Designing a minibinder for a WG repeat-containing protein

This site on a Bacteroidota WG repeat-containing protein poses a mixed chemical problem. Leucines, isoleucines and phenylalanines lie among polar and charged groups, so a binder has to cover greasy surface while replacing the hydrogen bonds its polar neighbors make with water. Every structure and outcome here comes from computation, and none has been tested by experiment.

Target sequence: MKYALIILLGVMGGTVQLKAQRLMNESRSTTGYIENDGRVMNSSRSTVGYFDGGRIMNSSRSTLGYFEGDRFLNSSRRTLGYFESGRVLNSNRSTIGYIENGRVMNSSRSTIGYYENINSPNVAAWFFFFDFQ

Starting binder, 77 residues: YNGFKPGTPEALAELQEILDKLENDPAGVSNDELDQMFVVLNYYRPAVKAGKVSPAAADAFERALALARRLRRERQQ

The predicted pose of the binder on its target:
């Protein structure tokens, strides 16, 4: 996506401050951060994990799982669920949530959280599939 | 897991079943099963934290989460 790449480069290349990818609860209180290098932090900015090339790791860099294609897998490569076109699905392909336009919602489309600068599988990993919160 | 609406008796029963397994037979919970338990717990977490479930469901959630986290830590040693 040409314009998405241009927008990303323009935003990130134009400032010394790289905007942290904030994760927030339904009251818009910050619950975590994802740094540009893939470091995952809690609200106190302590590292709780890493995301790297589809590999999802704890703070000791031990593998917790993967995101490949549209599937979330655990460390034994068993399917935990899916993320496709803003929909979050469980392992039975039933909808359990939505992620769109800075908002995270449950299956009834009630807001359960917010995020900044990330419309990506990392938001689904944080809210639905791994124990980072 | 079945993704029941939070606050229903079915959601409570699902959370209680997870708690019962973790309390009574933690050695019988496989790592794959434990990973799935975290998916289920994450599903119910927002409603629990917002007070949109019964006290029994909130108690089952908090106790199950603590036990699941303890089990994971023990197995990573």
């Amino acid at each position: 996506m040409k314009y998405a790449l241009i927008i990303l480069l323009g935003v990130m290349g134009g400032t010394v401050q790289l905007k942290a990818q904030r994760l927030m609860n339904e009251s818009r209180s910050t619950t975590g951060y994802i740094e540009n290098d893939g470091r995952v932090m809690n609200s106190s900015r302590s590292t709780v994990g890493y995301f790297d090339g589809g590999r999802i790791m704890n703070s000791s860099r031990s593998t917790l799982g993967y995101f490949e294609g549209d599937r979330f897998l655990n460390s034994s490569r068993r399917t935990l669920g899916y993320f496709e076109s803003g929909r979050v699905l469980n392992s039975n392909r039933s909808t359990i949530g939505y992620i769109e336009n800075g908002r995270v919602m449950n299956s009834s489309r009630s807001t359960i959280g917010y995020y900044e600068n990330i419309n990506s599988p990392n938001v689904a990993a944080w809210f639905f599939f791994f124990d980072f919160q | 897991y079945n993704g029941f609406k939070p606050g229903t008796p079915e959601a409570l029963a699902e959370l209680q079943e997870i708690l019962d397994k973790l309390e009574n037979d933690p050695a019988g919970v496989s790592n794959d099963e434990l990973d799935q338990m975290f998916v289920v717990l994450n599903y119910y977490r927002p409603a629990v934290k917002a007070g949109k479930v019964s006290p029994a469901a909130a108690d089952a959630f908090e106790r199950a989460l603590a036990l699941a986290r303890r089990l994971r830590r023990e197995r990573q040693q």

Q: Imagine changing R to Y at position 45 of the binder. This helix 2 arginine forms a salt bridge with target D131 and rests against Q133. How would affinity compare?

A: Predicted affinity is far lower. Y45 finds no lasting partner, and new contacts elsewhere, including a salt bridge from binder K52 to target E26, do not compensate. A neutral ring probably cannot replace the charge beside D131.

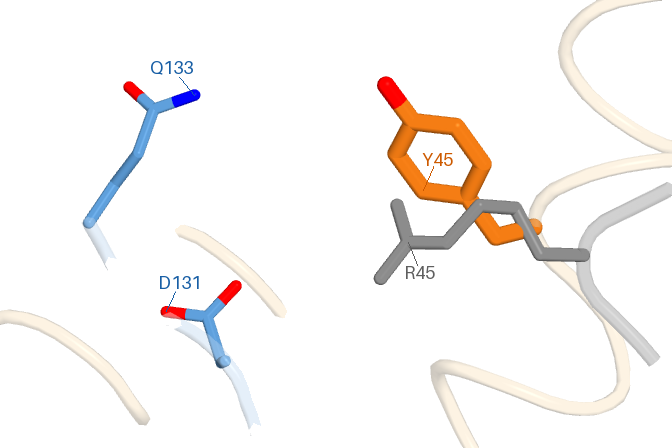
R to Y at position 45 near target D131 and Q133, with the old side chain gray, the new one orange and target residues blue. Dashes in these pictures mark polar contacts in a single prediction; the text goes by what most predictions agree on, which may be fewer bonds.

Q: What is the impact of Q to E at position 36 with R to K at position 72? Q36, in helix 2, grazes target L80 and S91; R72, in helix 3, has no stable contact.

A: Predicted binding strength increases, and this becomes the best design so far. E36 still grazes the same residues, K72 brushes target L64, and binder Q76 gains a hydrogen bond to target N58. These light contacts do not clearly explain the gain, and neither substitution can be credited alone.

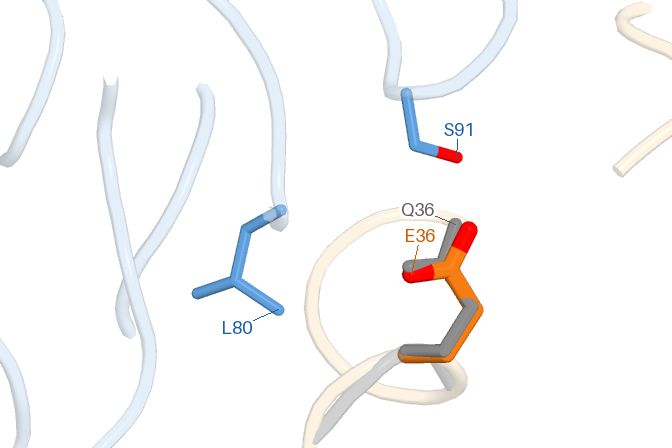
Q to E at position 36, with target L80 and S91.

Q: How would D to F at position 32 with N to Q at position 42 change the interaction? In helix 2, D32 hydrogen-bonds to target N74 and pairs with R78, while N42 lies against target F128 and hydrogen-bonds to the backbone of F128 and F130.

A: It is predicted to weaken greatly, with no reliable bound arrangement. Phenylalanine removes a charge and glutamine lengthens a closely fitted amide; either could be responsible.

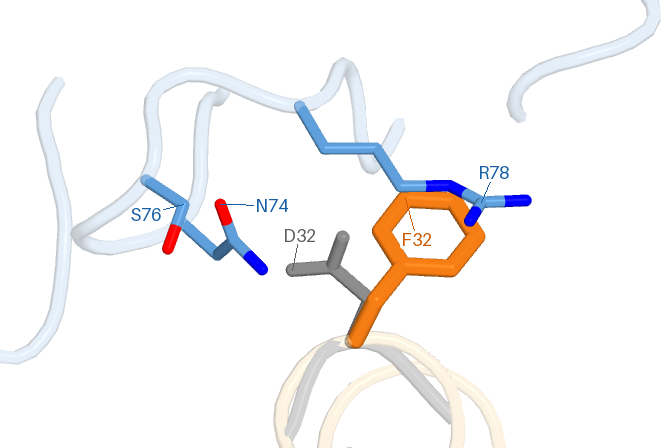
D to F at position 32, overlaid on the earlier pose, with target N74, S76 and R78.

Q: How does K to Y at position 72 stack up against the best design so far, whose lysine only brushes target L64?

A: It is roughly level in predicted binding, and K72 stays. The tyrosine packs against L64 and hydrogen-bonds to target N58, but binder N42 loses its bond to the F128 backbone. Gain and loss may cancel.

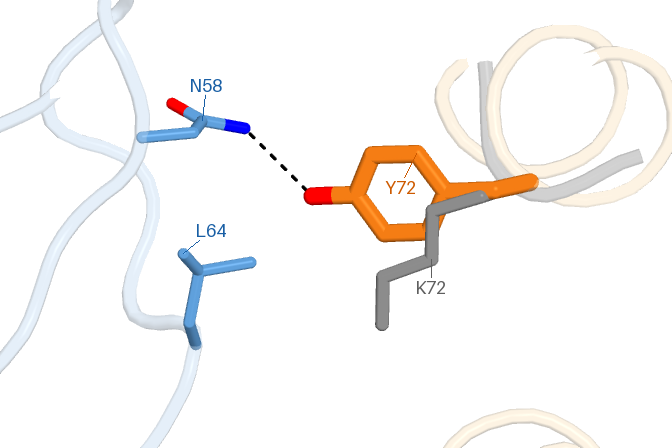
K to Y at position 72, with target N58 and L64.

Q: Is R to F at position 69 worth synthesizing for tighter binding? This helix 3 arginine lies against target D131, forms a salt bridge with it and hydrogen-bonds to the Q133 backbone.

A: No, it is expected to bind much worse. The complex cannot be modelled with confidence, plausibly because phenylalanine supplies neither the charge nor the hydrogen bond.

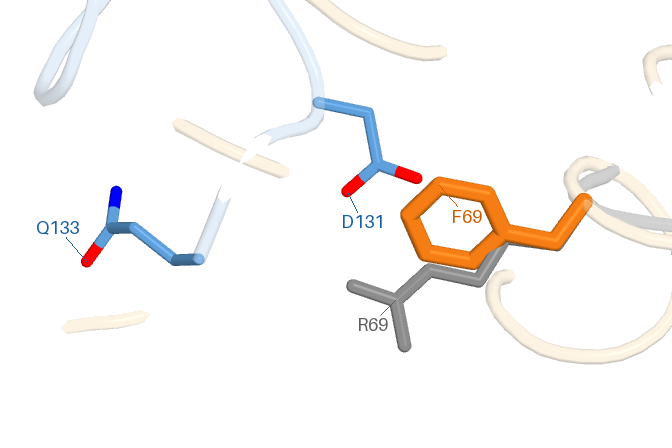
R to F at position 69, overlaid on the earlier pose, with target D131 and Q133.

Q: Suppose a mutant carries D to E at position 32 and E to K at position 36. D32 engages target N74 and R78, and E36 skims L80 and S91. Where would its affinity fall?

A: Far lower, by prediction, and no convincing pose emerges. Glutamate keeps the charge but may reach too far, or the charge reversal at 36 may be at fault.

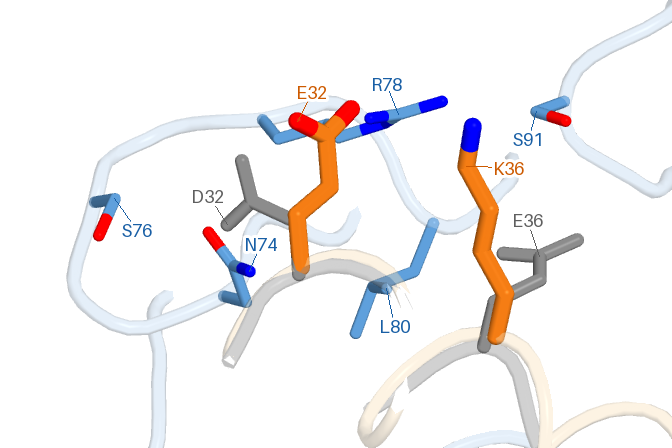
D to E at position 32 and E to K at position 36, overlaid on the earlier pose, with target N74, R78, L80 and S91.

Q: What does Y in place of R at position 69, the partner of target D131 and the Q133 backbone, do to binding strength?

A: Predicted strength drops sharply, again without a trustworthy pose. Tyrosine can donate a hydrogen bond yet fails as phenylalanine does, suggesting that arginine's charge or flexible reach matters.

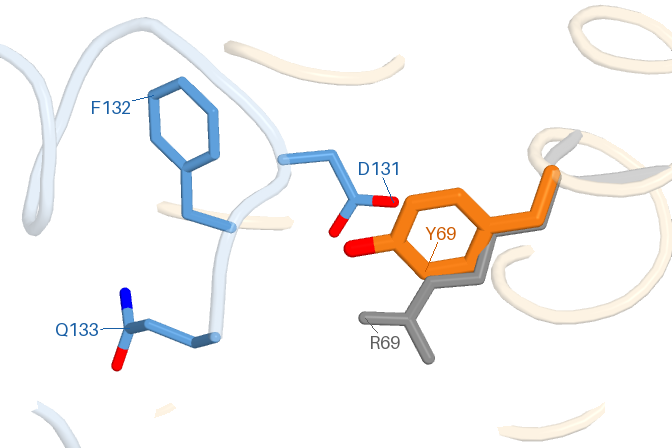
R to Y at position 69, overlaid on the earlier pose, with target D131, F132 and Q133.

Q: How would N to Y at position 42 alter the interaction? The asparagine sits on target F128 and bonds to the F128 and F130 backbone.

A: The modelled interaction becomes far weaker. Y42 spreads over target F128 through D131 and bonds to the D131 backbone, but the original hydrogen bonds vanish. Binder F38 and R69 stop packing against D131, and R45 against Q133. The ring appears to crowd its neighbors, so touching more residues brings no benefit.

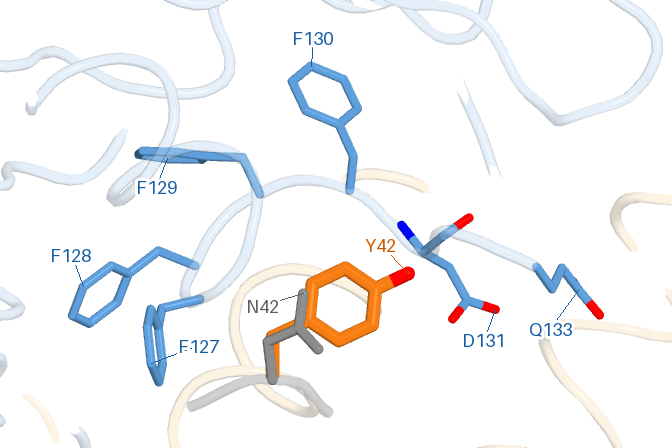
N to Y at position 42, with target F128, F129, F130 and D131.

Q: Where does Y to L at position 1 stand against the best design so far? This terminal loop tyrosine rests on target N90.

A: It comes out ahead in predicted binding and is carried forward. L1 packs against target I96 and its backbone hydrogen-bonds to N90, although the bond from binder Q76 to target N58 disappears. The smaller, aliphatic side chain may let the terminus settle closer.

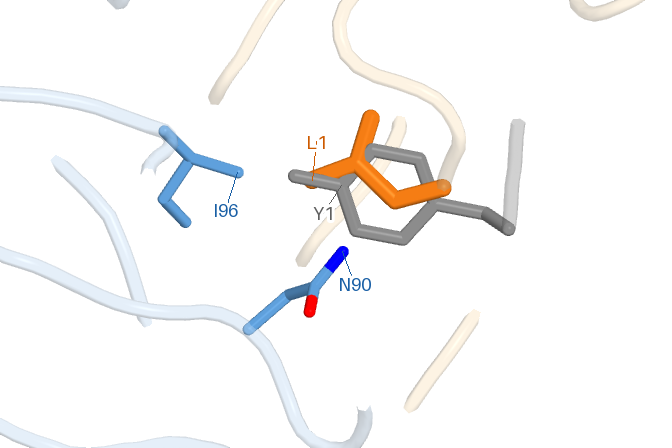
Y to L at position 1, with target N90 and I96.

Q: Would L to K at position 1 be worth making for tighter binding, given that L1 contacts target I96 and bonds through its backbone to N90?

A: Probably not; predicted binding looks unchanged, and L1 stays. Lysine keeps the N90 bond but loses the I96 contact, so the backbone bond may matter more than leucine's packing.

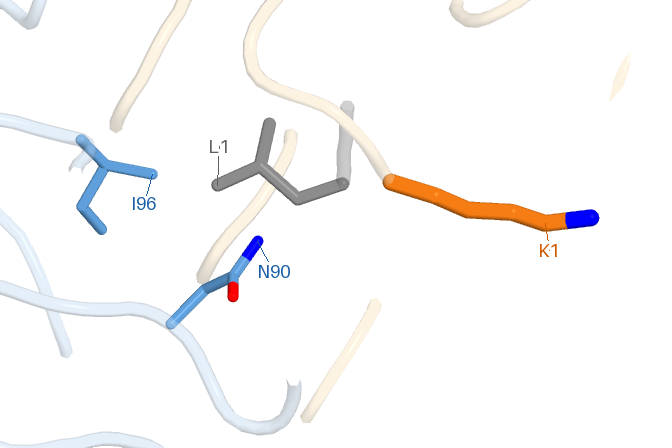
L to K at position 1, with target N90 and I96.

Q: Picture P to A at position 6 with R to Q at position 45. P6, in a loop, makes no persistent target contact; R45 engages target D131 and Q133. How would affinity compare?

A: Predicted affinity is lower. Neither new residue holds on to the target, though binder R69 adds contacts with Q133. The missing salt bridge is the likelier cause, but an effect of A6 on the loop cannot be excluded.

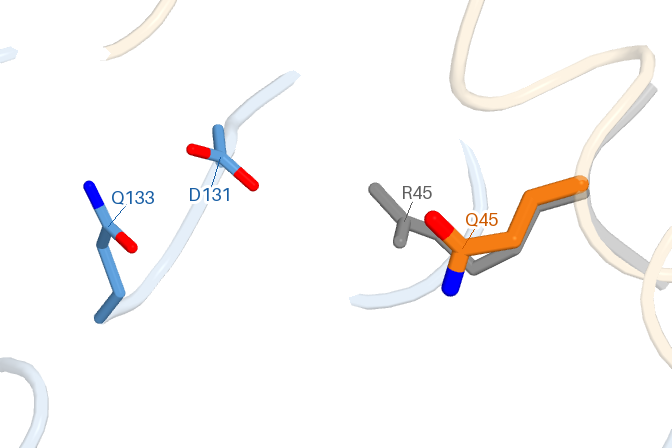
R to Q at position 45, with target D131 and Q133.

Q: How is binding affected by D to G at position 32 with L to F at position 65? D32 holds target N74 and R78, while L65, in helix 3, just reaches D131.

A: Computed binding strength decreases greatly. G32 hardly meets its former partners, and F65 packs against D131 while binder R45 loses both D131 and Q133. Two salt bridges are gone, and glycine may also loosen the helix, so the blame cannot be divided.

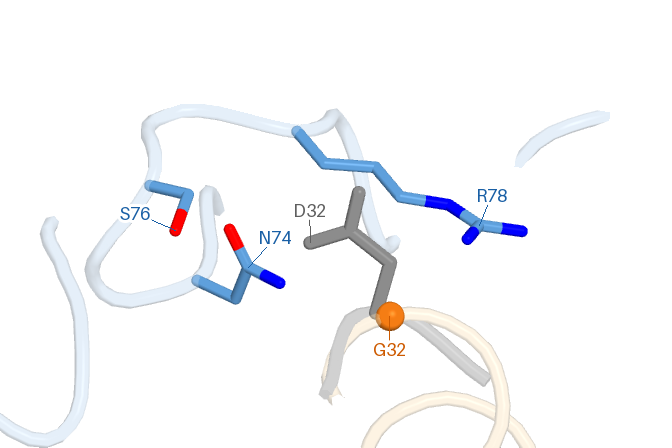
D to G at position 32, with target N74, S76 and R78.

Q: Would Y to F at position 43 with R to K at position 45 change the interaction? Y43, in helix 2, contacts target I96 and N106 and hydrogen-bonds to S107; R45 engages D131 and Q133.

A: The prediction is that it likely would not, and neither is kept. F43 retains only I96, and K45 retains the D131 salt bridge. The hydroxyl at 43 seems dispensable, and positive charge seems sufficient at 45.

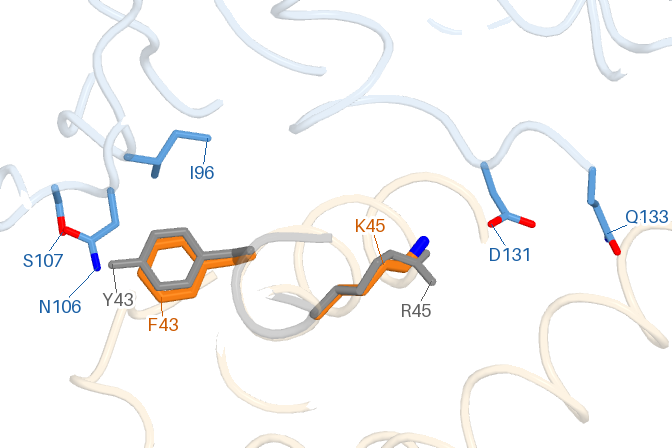
Y to F at position 43 and R to K at position 45, with target I96, N106, S107, D131 and Q133.

Q: How does a mutant with E to V at position 36 and V to L at position 39 measure up? E36 skims target L80 and S91, and V39, in helix 2, nestles against L80 and F129.

A: It falls far behind in predicted binding, with no dependable placement. Leucine may overfill the space at 39, but valine at 36 also removes a charge and suits a helix less well.

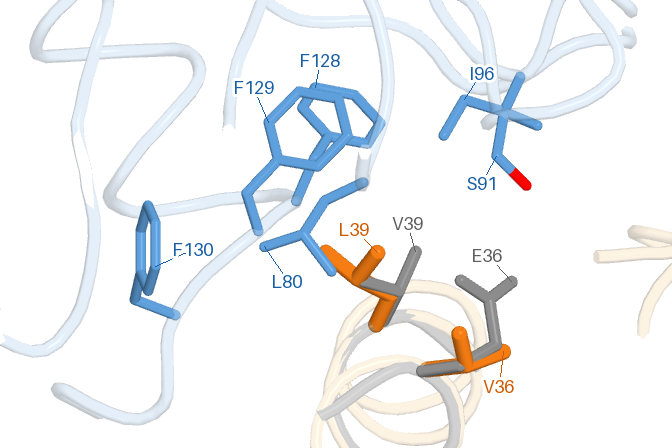
E to V at position 36 and V to L at position 39, overlaid on the earlier pose, with target L80, S91 and F129.

Q: Is A to T at position 50 with R to I at position 69 worth making? A50, in helix 2, grazes target E26; R69 binds D131 and the Q133 backbone.

A: No, predicted binding is much worse. T50 still only grazes E26, I69 scarcely reaches D131, and binder R45 slips off Q133. This fits a need for charge at 69, though T50 is not tested alone.

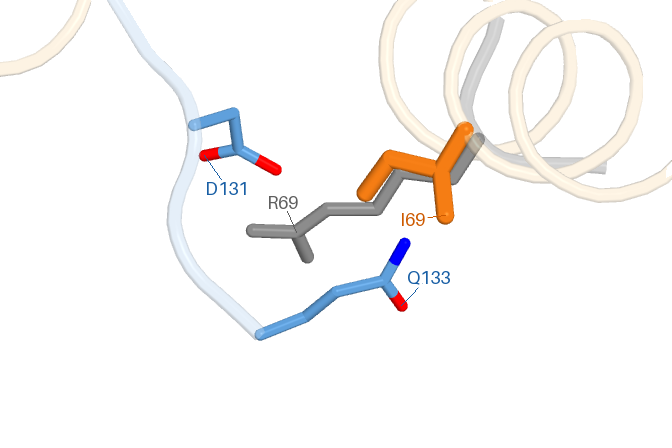
R to I at position 69, with target D131 and Q133.

Q: Consider F to M at position 38 with Y to L at position 43. F38, in helix 2, lies against target D131; Y43 meets I96, N106 and S107. How would affinity compare?

A: Predicted affinity is comparable, and neither is adopted. M38 keeps D131, and L43 packs against target I96 and F128. Binder F4 picks up target N106, S107 and S108, while L1 loses its contacts and V39 leaves L80. These shifts may offset one another.

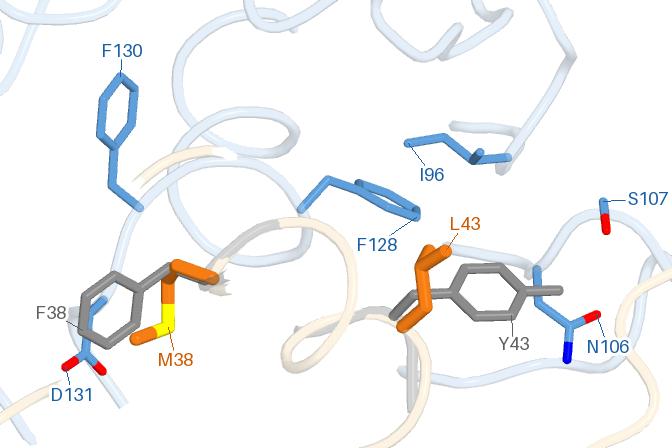
F to M at position 38 and Y to L at position 43, with target I96, N106, S107, F128 and D131.

The best design overall carries Y to L at position 1, Q to E at position 36 and R to K at position 72. Its interface is modelled confidently, and its predicted binding is far better than at the start.

Final sequence: LNGFKPGTPEALAELQEILDKLENDPAGVSNDELDEMFVVLNYYRPAVKAGKVSPAAADAFERALALARRLKRERQQ

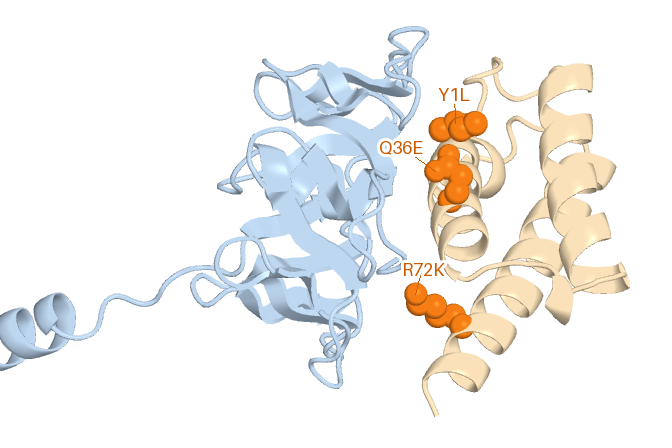
The final complex, with the target pale blue, the binder pale orange and side chains that differ from the start as orange spheres.

The predictions favor positive charges at binder positions 45 and 69, facing target D131: arginine or apparently lysine at 45, and arginine at 69. They also favor a compact asparagine at 42 against the target backbone around F130. Aspartate at 32, beside target N74 and R78, and valine at 39, against L80 and F129, look worth keeping, though both are changed only in pairs. Binder D35 on target N74 and P46 on I112 persist but are untested.

Positions 38 and 43 appear to accept other hydrophobic side chains, and position 1 does well with leucine or lysine when its backbone reaches target N90. The predictions argue against neutral residues at 45 or 69, a bulky ring at 42, and trading the polar contacts around D131 for extra packing.